Starting binder, a 69-residue minibinder: VDFDEFLKKYGGAIKVKDKNGKEYKIEFSKRYSDKKYPYKFNVAYWEGNEFKSFTTTDEEEIRKYLPQQ
Target, flavodoxin: MGTVLIVYGSSMGNTESVAETIQDVLENADFDVTAQNVNETSAEDVKNYDYLLVGCSTWGDGELWDDFVPFHDELSTISLQGKKGAVFGCGDSNYPQFCNAVDIIERTLTRSGMETAIKSLKIDIVKGDVDEQIDTIEEWAQKLADSLQ

Flavodoxin is a small electron-transfer protein that carries a flavin cofactor. The target surface considered here is built mostly from loops, with Ser11, Met12, Asn39, Trp59, Gly60, Asp61, Glu63, Trp65, Asp92, Asn94, Tyr95 and Pro96, while Asp66, Asp67, Pro70 and Ile125 lie in helices. It therefore offers both broad aromatic faces and a cluster of negative charges. All structures and binding effects described here are computed, not observed in an experiment.

## Round 1: Y32K/S33T

Problem: Binder positions 32 and 33 are neighbours in a loop. Predict the outcome of Y32K/S33T on complex formation with the target.

Solution: Complex formation is predicted to be strongly favoured, and both changes enter the baseline. The starting binder has no dependable modelled placement, so its old contacts cannot be compared. Now Lys32 lies against target Asn39, its backbone hydrogen-bonds to target Asp67, and Thr33 rests on target Pro70. Lysine's positive charge may suit this acidic neighbourhood, but the two changes are not separated.

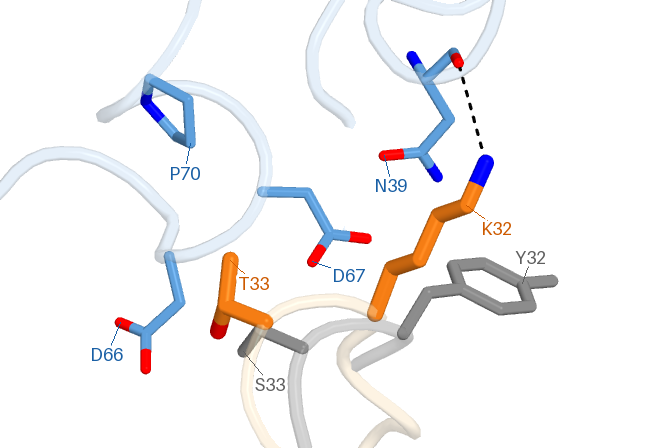
Close-up of Y32K/S33T with target Asn39, Asp66, Asp67 and Pro70; old side chains are gray, new ones orange and target residues blue. Dashes in these pictures mark polar contacts in a single prediction; the text counts only contacts that most of the models share.

## Round 2: N42D

Problem: Asn42 sits on the binder's third strand. Does the N42D variant weaken or strengthen the association of the binder with the target?

Solution: It is predicted to weaken it greatly, so Asn42 stays. In the baseline, Asn42 touches target Trp59 and hydrogen-bonds to target Tyr95. With Asp42 the model no longer settles on a trustworthy placement, and the contacts alone do not say why.

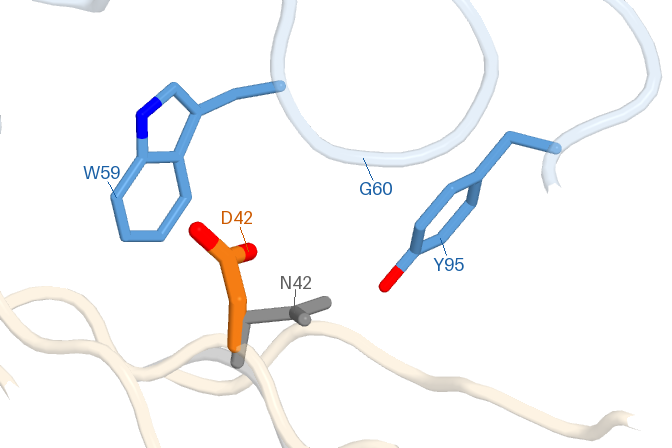
N42D, laid onto the earlier design's pose, near target Trp59, Gly60 and Tyr95.

## Round 3: N42D/F51Y

Problem: Imagine a version of this binder that differs from the baseline only by N42D/F51Y, the second change being on strand four. How would its affinity for the target compare?

Solution: Much lower predicted affinity than the baseline, which is kept. Phe51 normally lies against target Asn94 and Tyr95, beside Asn42's contacts with Trp59 and Tyr95. Neither set can be relied on in the variant. N42D alone already does this much harm, so the pair says little about F51Y.

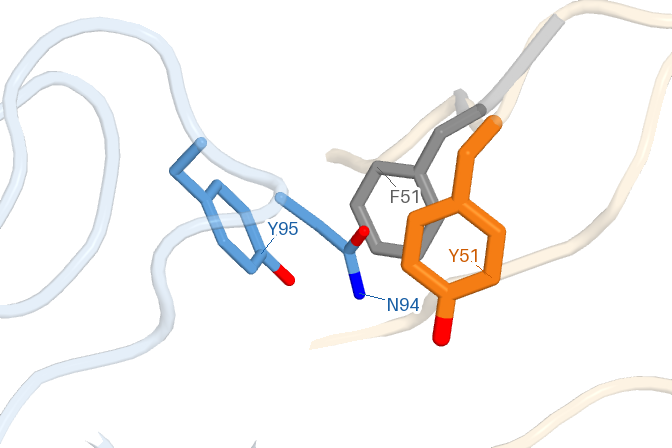
F51Y, laid onto the earlier design's pose, near target Asn94 and Tyr95.

## Round 4: F51Y

Problem: Here position 51 changes alone. Does the F51Y variant represent an improvement in binding to the target?

Solution: No, a large predicted regression, and Phe51 remains. Phe51's contacts with target Asn94 and Tyr95 are no longer confidently modelled. Tyrosine keeps the aromatic ring and adds a hydroxyl, so that polar group may be poorly accommodated in this version of the binder.

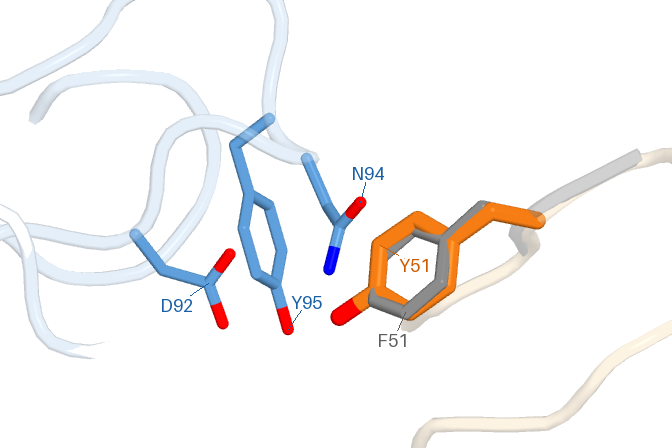
F51Y, laid onto the earlier design's pose, with target Asp92, Asn94 and Tyr95.

## Round 5: G12L/F28Y/R31K

Problem: Gly12 is in a loop, Phe28 on strand two and Arg31 in another loop. Would G12L/F28Y/R31K hurt how this binder sticks to the target?

Solution: Yes, it's predicted to hurt badly; the baseline is unchanged. Gly12 and Phe28 make only marginal contact, with target Met12 and, for Phe28, Trp59 too. Arg31 does more, covering target Trp65 and Asp66 and forming a salt bridge with Asp66. Lysine keeps the positive charge, so charge loss cannot be the explanation, and the three changes cannot be told apart.

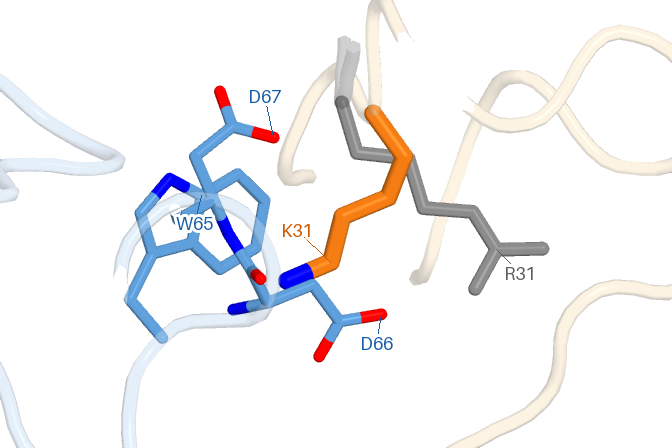
R31K, laid onto the earlier design's pose, near target Trp65, Asp66 and Asp67.

## Round 6: A13L/S29Q

Problem: Ala13 is on strand one and Ser29 on strand two. Predict the outcome of A13L/S29Q on complex formation with the target.

Solution: Complex formation is predicted to be disfavoured, plainly though not drastically, and neither change is kept. Leu13 gains a fuller contact with target Met12. Ser29's hydrogen bond to the backbone of target Ser11 gives way to one from Gln29 to the backbone of Asp66. The binder shifts: Lys25 pairs with target Asp92, but Arg31 loses Trp65 and its salt bridge with Asp66. That lost charge pairing may outweigh the gains.

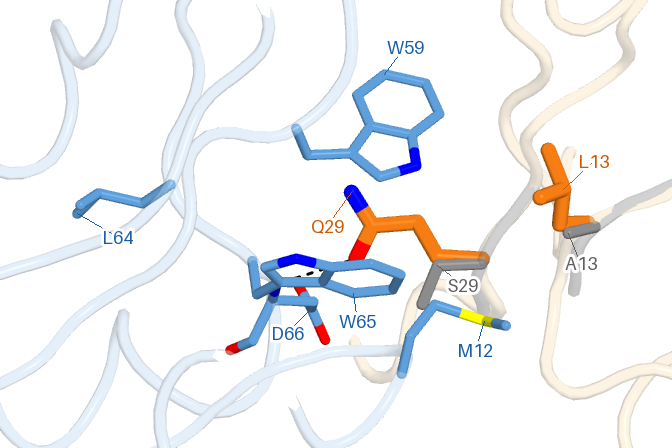
A13L/S29Q, with the old binder laid onto the new pose, near target Met12, Trp59, Leu64, Trp65 and Asp66.

## Round 7: F28Q/R31E/K40V

Problem: These positions span strand two, a loop and strand three. Does the F28Q/R31E/K40V variant weaken or strengthen the association of the binder with the target?

Solution: It is predicted to weaken it severely, leaving the baseline as it was. Arg31 pairs with target Asp66, and Lys40 with target Glu63 and Asp66 while also lying against Trp59 and Trp65. Reversing one positive charge and removing the other probably sets the binder against this acidic patch, though F28Q may contribute.

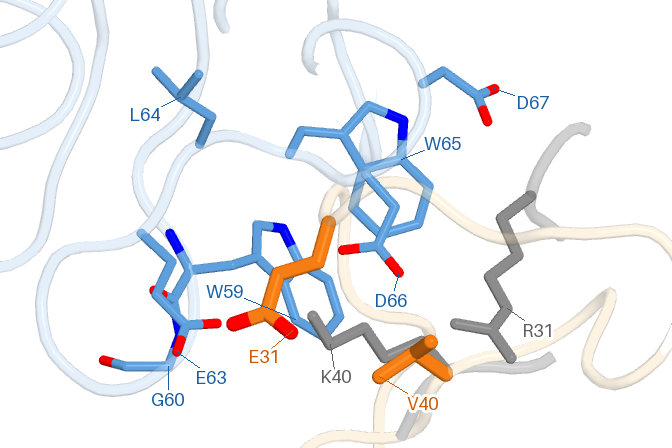
R31E/K40V, laid onto the earlier design's pose, with target Trp59, Gly60, Glu63, Leu64, Trp65, Asp66 and Asp67.

## Round 8: E27Y/F51Y

Problem: Imagine a version of this binder that differs from the baseline only by E27Y/F51Y, on strands two and four. How would its affinity for the target compare?

Solution: Far lower predicted affinity, so both original residues stay. Glu27 touches target Met12, and Phe51 covers Asn94 and Tyr95; neither contact survives in a reliable model. F51Y is enough to cause such a loss alone, so E27Y cannot be judged here.

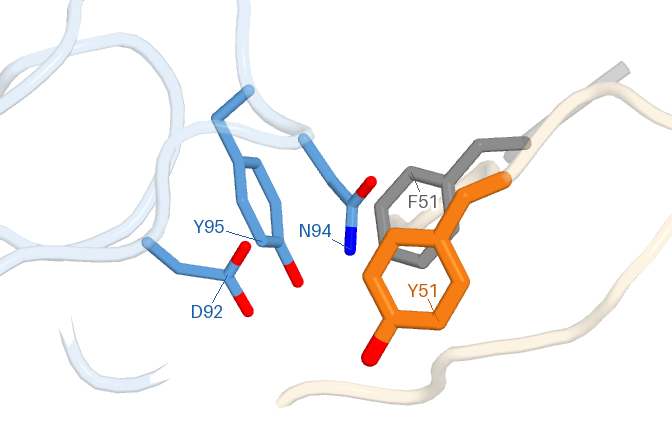
F51Y, laid onto the earlier design's pose, near target Asp92, Asn94 and Tyr95.

## Round 9: F41I/N42D

Problem: These neighbours are on strand three. Does the F41I/N42D variant represent an improvement in binding to the target?

Solution: No, a large predicted regression, and the baseline stands. Phe41 only grazes target Trp59, whereas Asn42 contacts Trp59 and hydrogen-bonds to Tyr95. N42D alone is equally damaging in this baseline, so F41I need not be at fault.

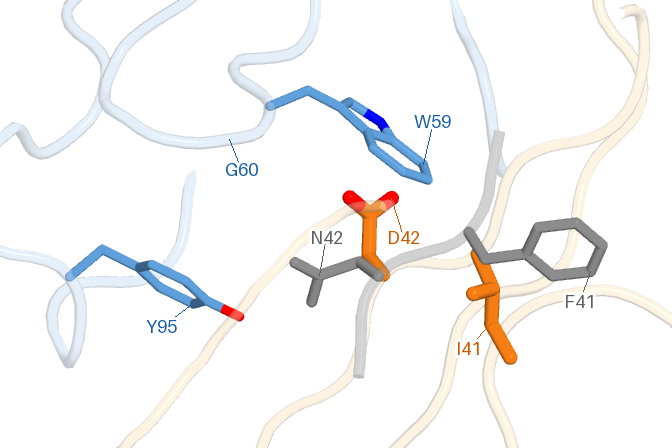
F41I/N42D, laid onto the earlier design's pose, near target Trp59, Gly60 and Tyr95.

## Round 10: S29Q/K40R/N42D

Problem: One change is on strand two and two are on strand three. Would S29Q/K40R/N42D hurt how this binder sticks to the target?

Solution: Yes, it's predicted to hurt a great deal; none is adopted. The baseline's Ser29 bond to the backbone of target Ser11, Lys40 salt bridges with Glu63 and Asp66, and Asn42 bond to Tyr95 all lose a dependable placement. N42D could account for this by itself, so K40R, which keeps the positive charge, remains unjudged.

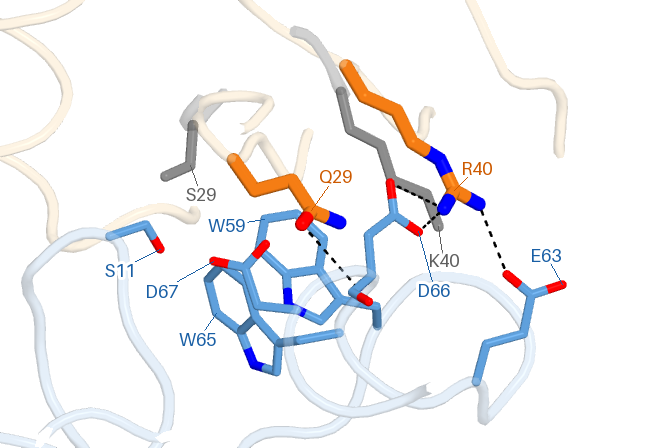
S29Q/K40R with target Ser11, Trp59, Glu63, Trp65, Asp66 and Asp67.

## Round 11: S29A

Problem: Ser29 now changes alone. Predict the outcome of S29A on complex formation with the target.

Solution: Predicted to leave complex formation essentially unaffected, and the baseline keeps Ser29. Ala29 loses the hydrogen bond to target Ser11's backbone but still touches Ser11 and Trp65. That bond therefore seems to add little here.

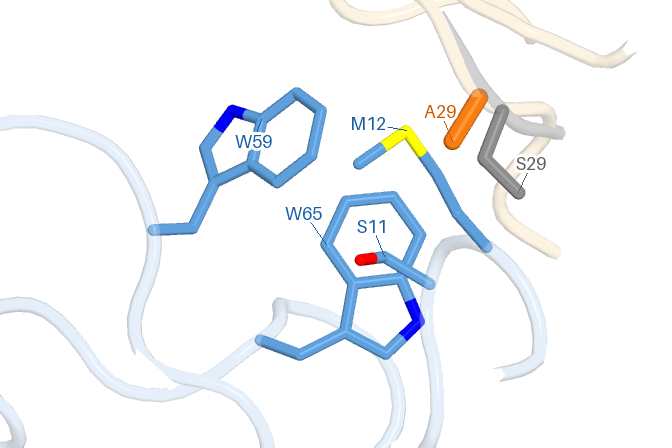
S29A with target Ser11, Met12, Trp59 and Trp65.

## Round 12: F28L/R31F/F41H

Problem: Positions 28 and 41 are on strands, and 31 is in a loop. Does the F28L/R31F/F41H variant weaken or strengthen the association of the binder with the target?

Solution: It is predicted to weaken it greatly, so the baseline holds. Phe28 and Phe41 have only slight contacts around target Trp59. Arg31 has more to lose: phenylalanine could still meet Trp65 but cannot form a salt bridge with Asp66. That is a plausible cause, not an isolated one.

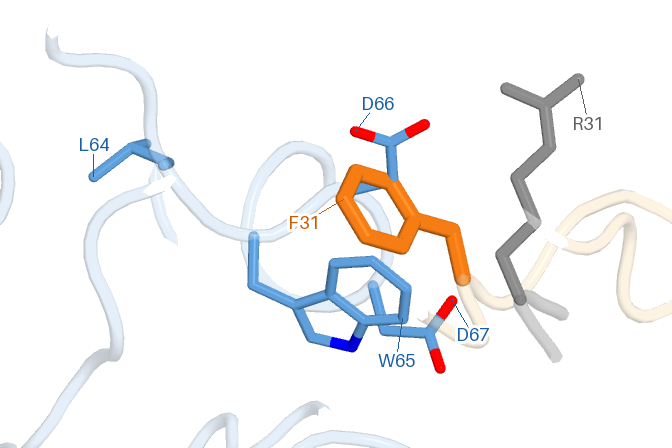
R31F, laid onto the earlier design's pose, near target Leu64, Trp65, Asp66 and Asp67.

## Round 13: K32R/K40L

Problem: Imagine a version of this binder that differs from the baseline only by K32R/K40L, in a loop and on strand three. How would its affinity for the target compare?

Solution: Much lower predicted affinity, and both lysines remain. Lys32 touches target Asn39, with its backbone bonded to Asp67; Lys40 pairs with Glu63 and Asp66. Arg32 keeps its charge but Leu40 does not, so the lost salt bridges may matter most, although the changes are not separated.

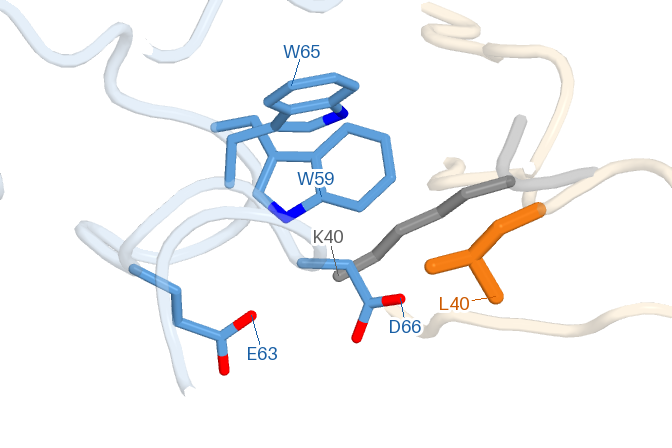
K40L with target Trp59, Glu63, Trp65 and Asp66.

## Round 14: E27Y/S29A/F51Y

Problem: Three strand positions change together. Does the E27Y/S29A/F51Y variant represent an improvement in binding to the target?

Solution: Yes, a plain predicted improvement; all three join the baseline. Where Glu27 touched only target Met12, Tyr27 also reaches Trp59, Asp92, Tyr95 and Ile125 and hydrogen-bonds to Asp92. Ala29 adds Trp59 to its contacts, and Tyr51 keeps Asn94 and Tyr95. Thr33 loses Pro70 and Ser53 loses Tyr95. Only S29A separates this variant from the failed E27Y/F51Y pair, so the smaller, nonpolar Ala29 appears to make that pair workable.

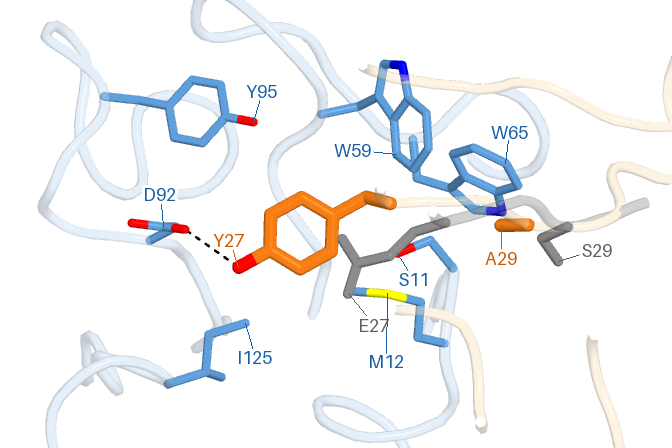
E27Y/S29A with target Ser11, Met12, Trp59, Trp65, Asp92, Tyr95 and Ile125.

## Round 15: N42H/Y51F

Problem: This changes strand three and restores phenylalanine on strand four. Would N42H/Y51F hurt how this binder sticks to the target?

Solution: Yes, it's predicted to hurt severely, so Asn42 and Tyr51 stay. His42 keeps its hydrogen bond to target Tyr95 but loses Trp59, and Phe51 retains Asn94 and Tyr95. Elsewhere, Tyr27 loses Trp59 and Asp92. Histidine's bulk may disturb this area, but Y51F cannot be excluded.

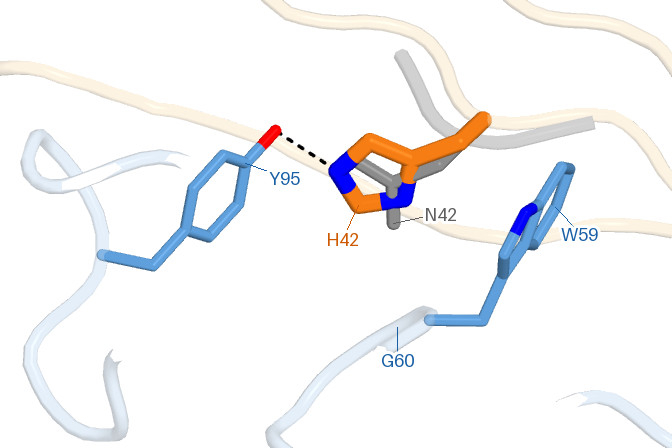
N42H with target Trp59, Gly60 and Tyr95.

## Round 16: N42D

Problem: Asn42 changes alone, now beside Tyr27, Ala29 and Tyr51. Predict the outcome of N42D on complex formation with the target.

Solution: Complex formation is predicted to be plainly favoured, and Asp42 joins the baseline. It keeps target Trp59 and the hydrogen bond to Tyr95, and adds Gly60; Trp46 also gains Asn94. The same change failed earlier, so its effect depends on the surrounding binder residues. A compact, polar side chain seems to suit this spot now.

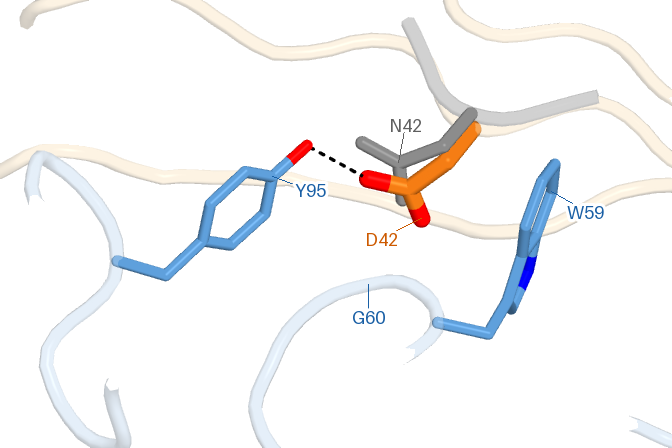
N42D with target Trp59, Gly60 and Tyr95.

## Round 17: Y27H/F41T/S53N

Problem: These changes fall on strands two, three and four. Does the Y27H/F41T/S53N variant weaken or strengthen the association of the binder with the target?

Solution: It is predicted to weaken it drastically, and the baseline is untouched. Tyr27 has the most to lose, spanning target Met12, Trp59, Asp92, Tyr95 and Ile125. Phe41 and Ser53 make only slight contacts. Histidine's smaller ring may cover this area less well, but the changes came together.

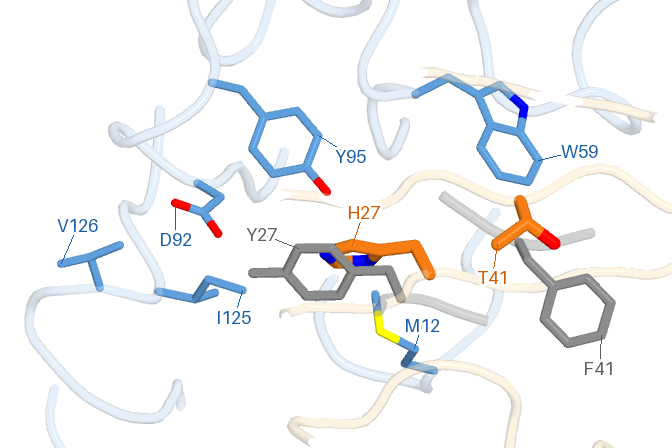
Y27H/F41T with target Met12, Trp59, Asp92, Tyr95, Ile125 and Val126.

## Round 18: F28M/F41I

Problem: Imagine a version of this binder that differs from the baseline only by F28M/F41I, on strands two and three. How would its affinity for the target compare?

Solution: Plainly higher predicted affinity, and both changes are carried forward. Met28 still brushes target Met12 and Trp59, and Ile41 still brushes Trp59. Thr33 regains Pro70 and Ala44 meets Tyr95, while Lys40 drops its salt bridge with Glu63. These mixed shifts do not clearly explain the gain.

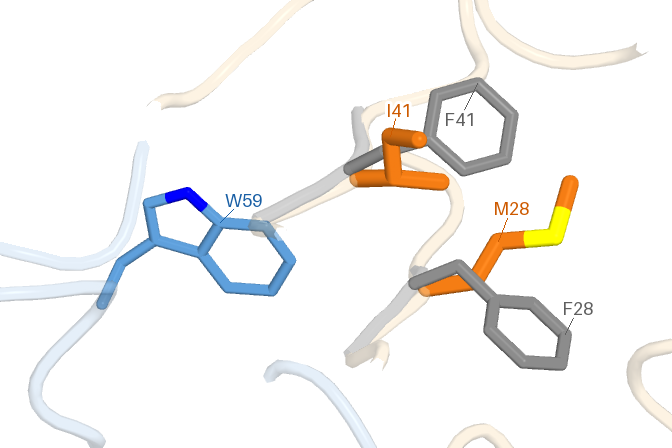
F28M/F41I with target Trp59.

## Round 19: K30Y/Y51F

Problem: Lys30 is on strand two and Tyr51 on strand four. Does the K30Y/Y51F variant represent an improvement in binding to the target?

Solution: No, a plain predicted regression; Lys30 and Tyr51 stay. Tyr30 adds a slight touch on target Asp67 to the one on Trp65, and Phe51 keeps Asn94 and Tyr95. Lys25 pairs with Asp92, Thr33 meets Asp67 and Ser53 meets Tyr95, while Ala44 loses Tyr95. The contacts do not explain the decline.

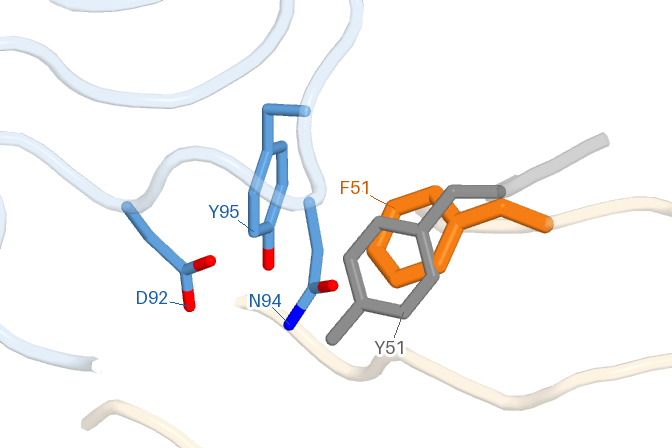
Y51F with target Asp92, Asn94 and Tyr95.

## The resulting design

The best design overall is the baseline from round 18, predicted to be far better than the start.

Final binder: VDFDEFLKKYGGAIKVKDKNGKEYKIYMAKRKTDKKYPYKIDVAYWEGNEYKSFTTTDEEEIRKYLPQQ

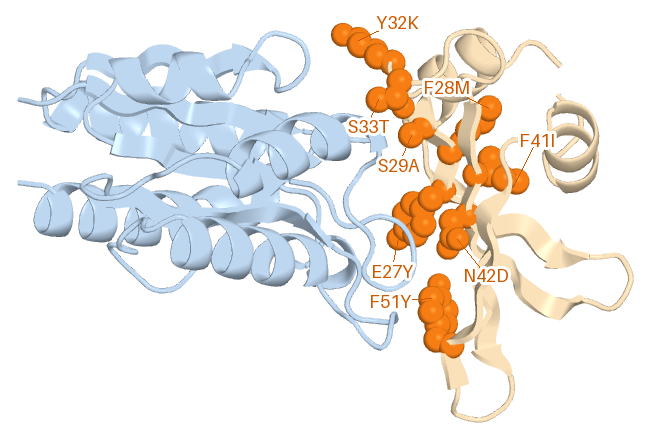
The whole final complex, with the target pale blue, the binder pale orange and side chains that differ from the start shown as orange spheres.

## What this target wants from a binder

The predictions favour a broad aromatic side chain at position 27: Tyr27 spans target Met12, Trp59, Tyr95 and Ile125 and bonds to Asp92. Small Ala29 beside it looks important for accommodating Tyr27 and Tyr51 together. At 51, an aromatic ring facing Asn94 and Tyr95 is common to every design with a reliable placement, but tyrosine pays off only in the right company.

Near the acids, positive charge is the safer choice. Arg31 pairs with target Asp66, as does Lys40, and every replacement tried at either position came in a losing combination. Those losses are suggestive, not proof, because other changes came along. Lys32 and Thr33 support the neighbouring edge through Asn39, Asp67 and Pro70.

Position 42 favours a compact polar residue able to reach Trp59 and Tyr95: aspartate once Tyr27, Ala29 and Tyr51 are present, asparagine before that. Histidine there is best avoided, with the caution that it was tried only alongside Y51F. At 28 and 41, methionine and isoleucine are favoured as a pair, for reasons the contacts leave open. The broader lesson is to retest a change when its neighbours change, since N42D reversed its predicted effect.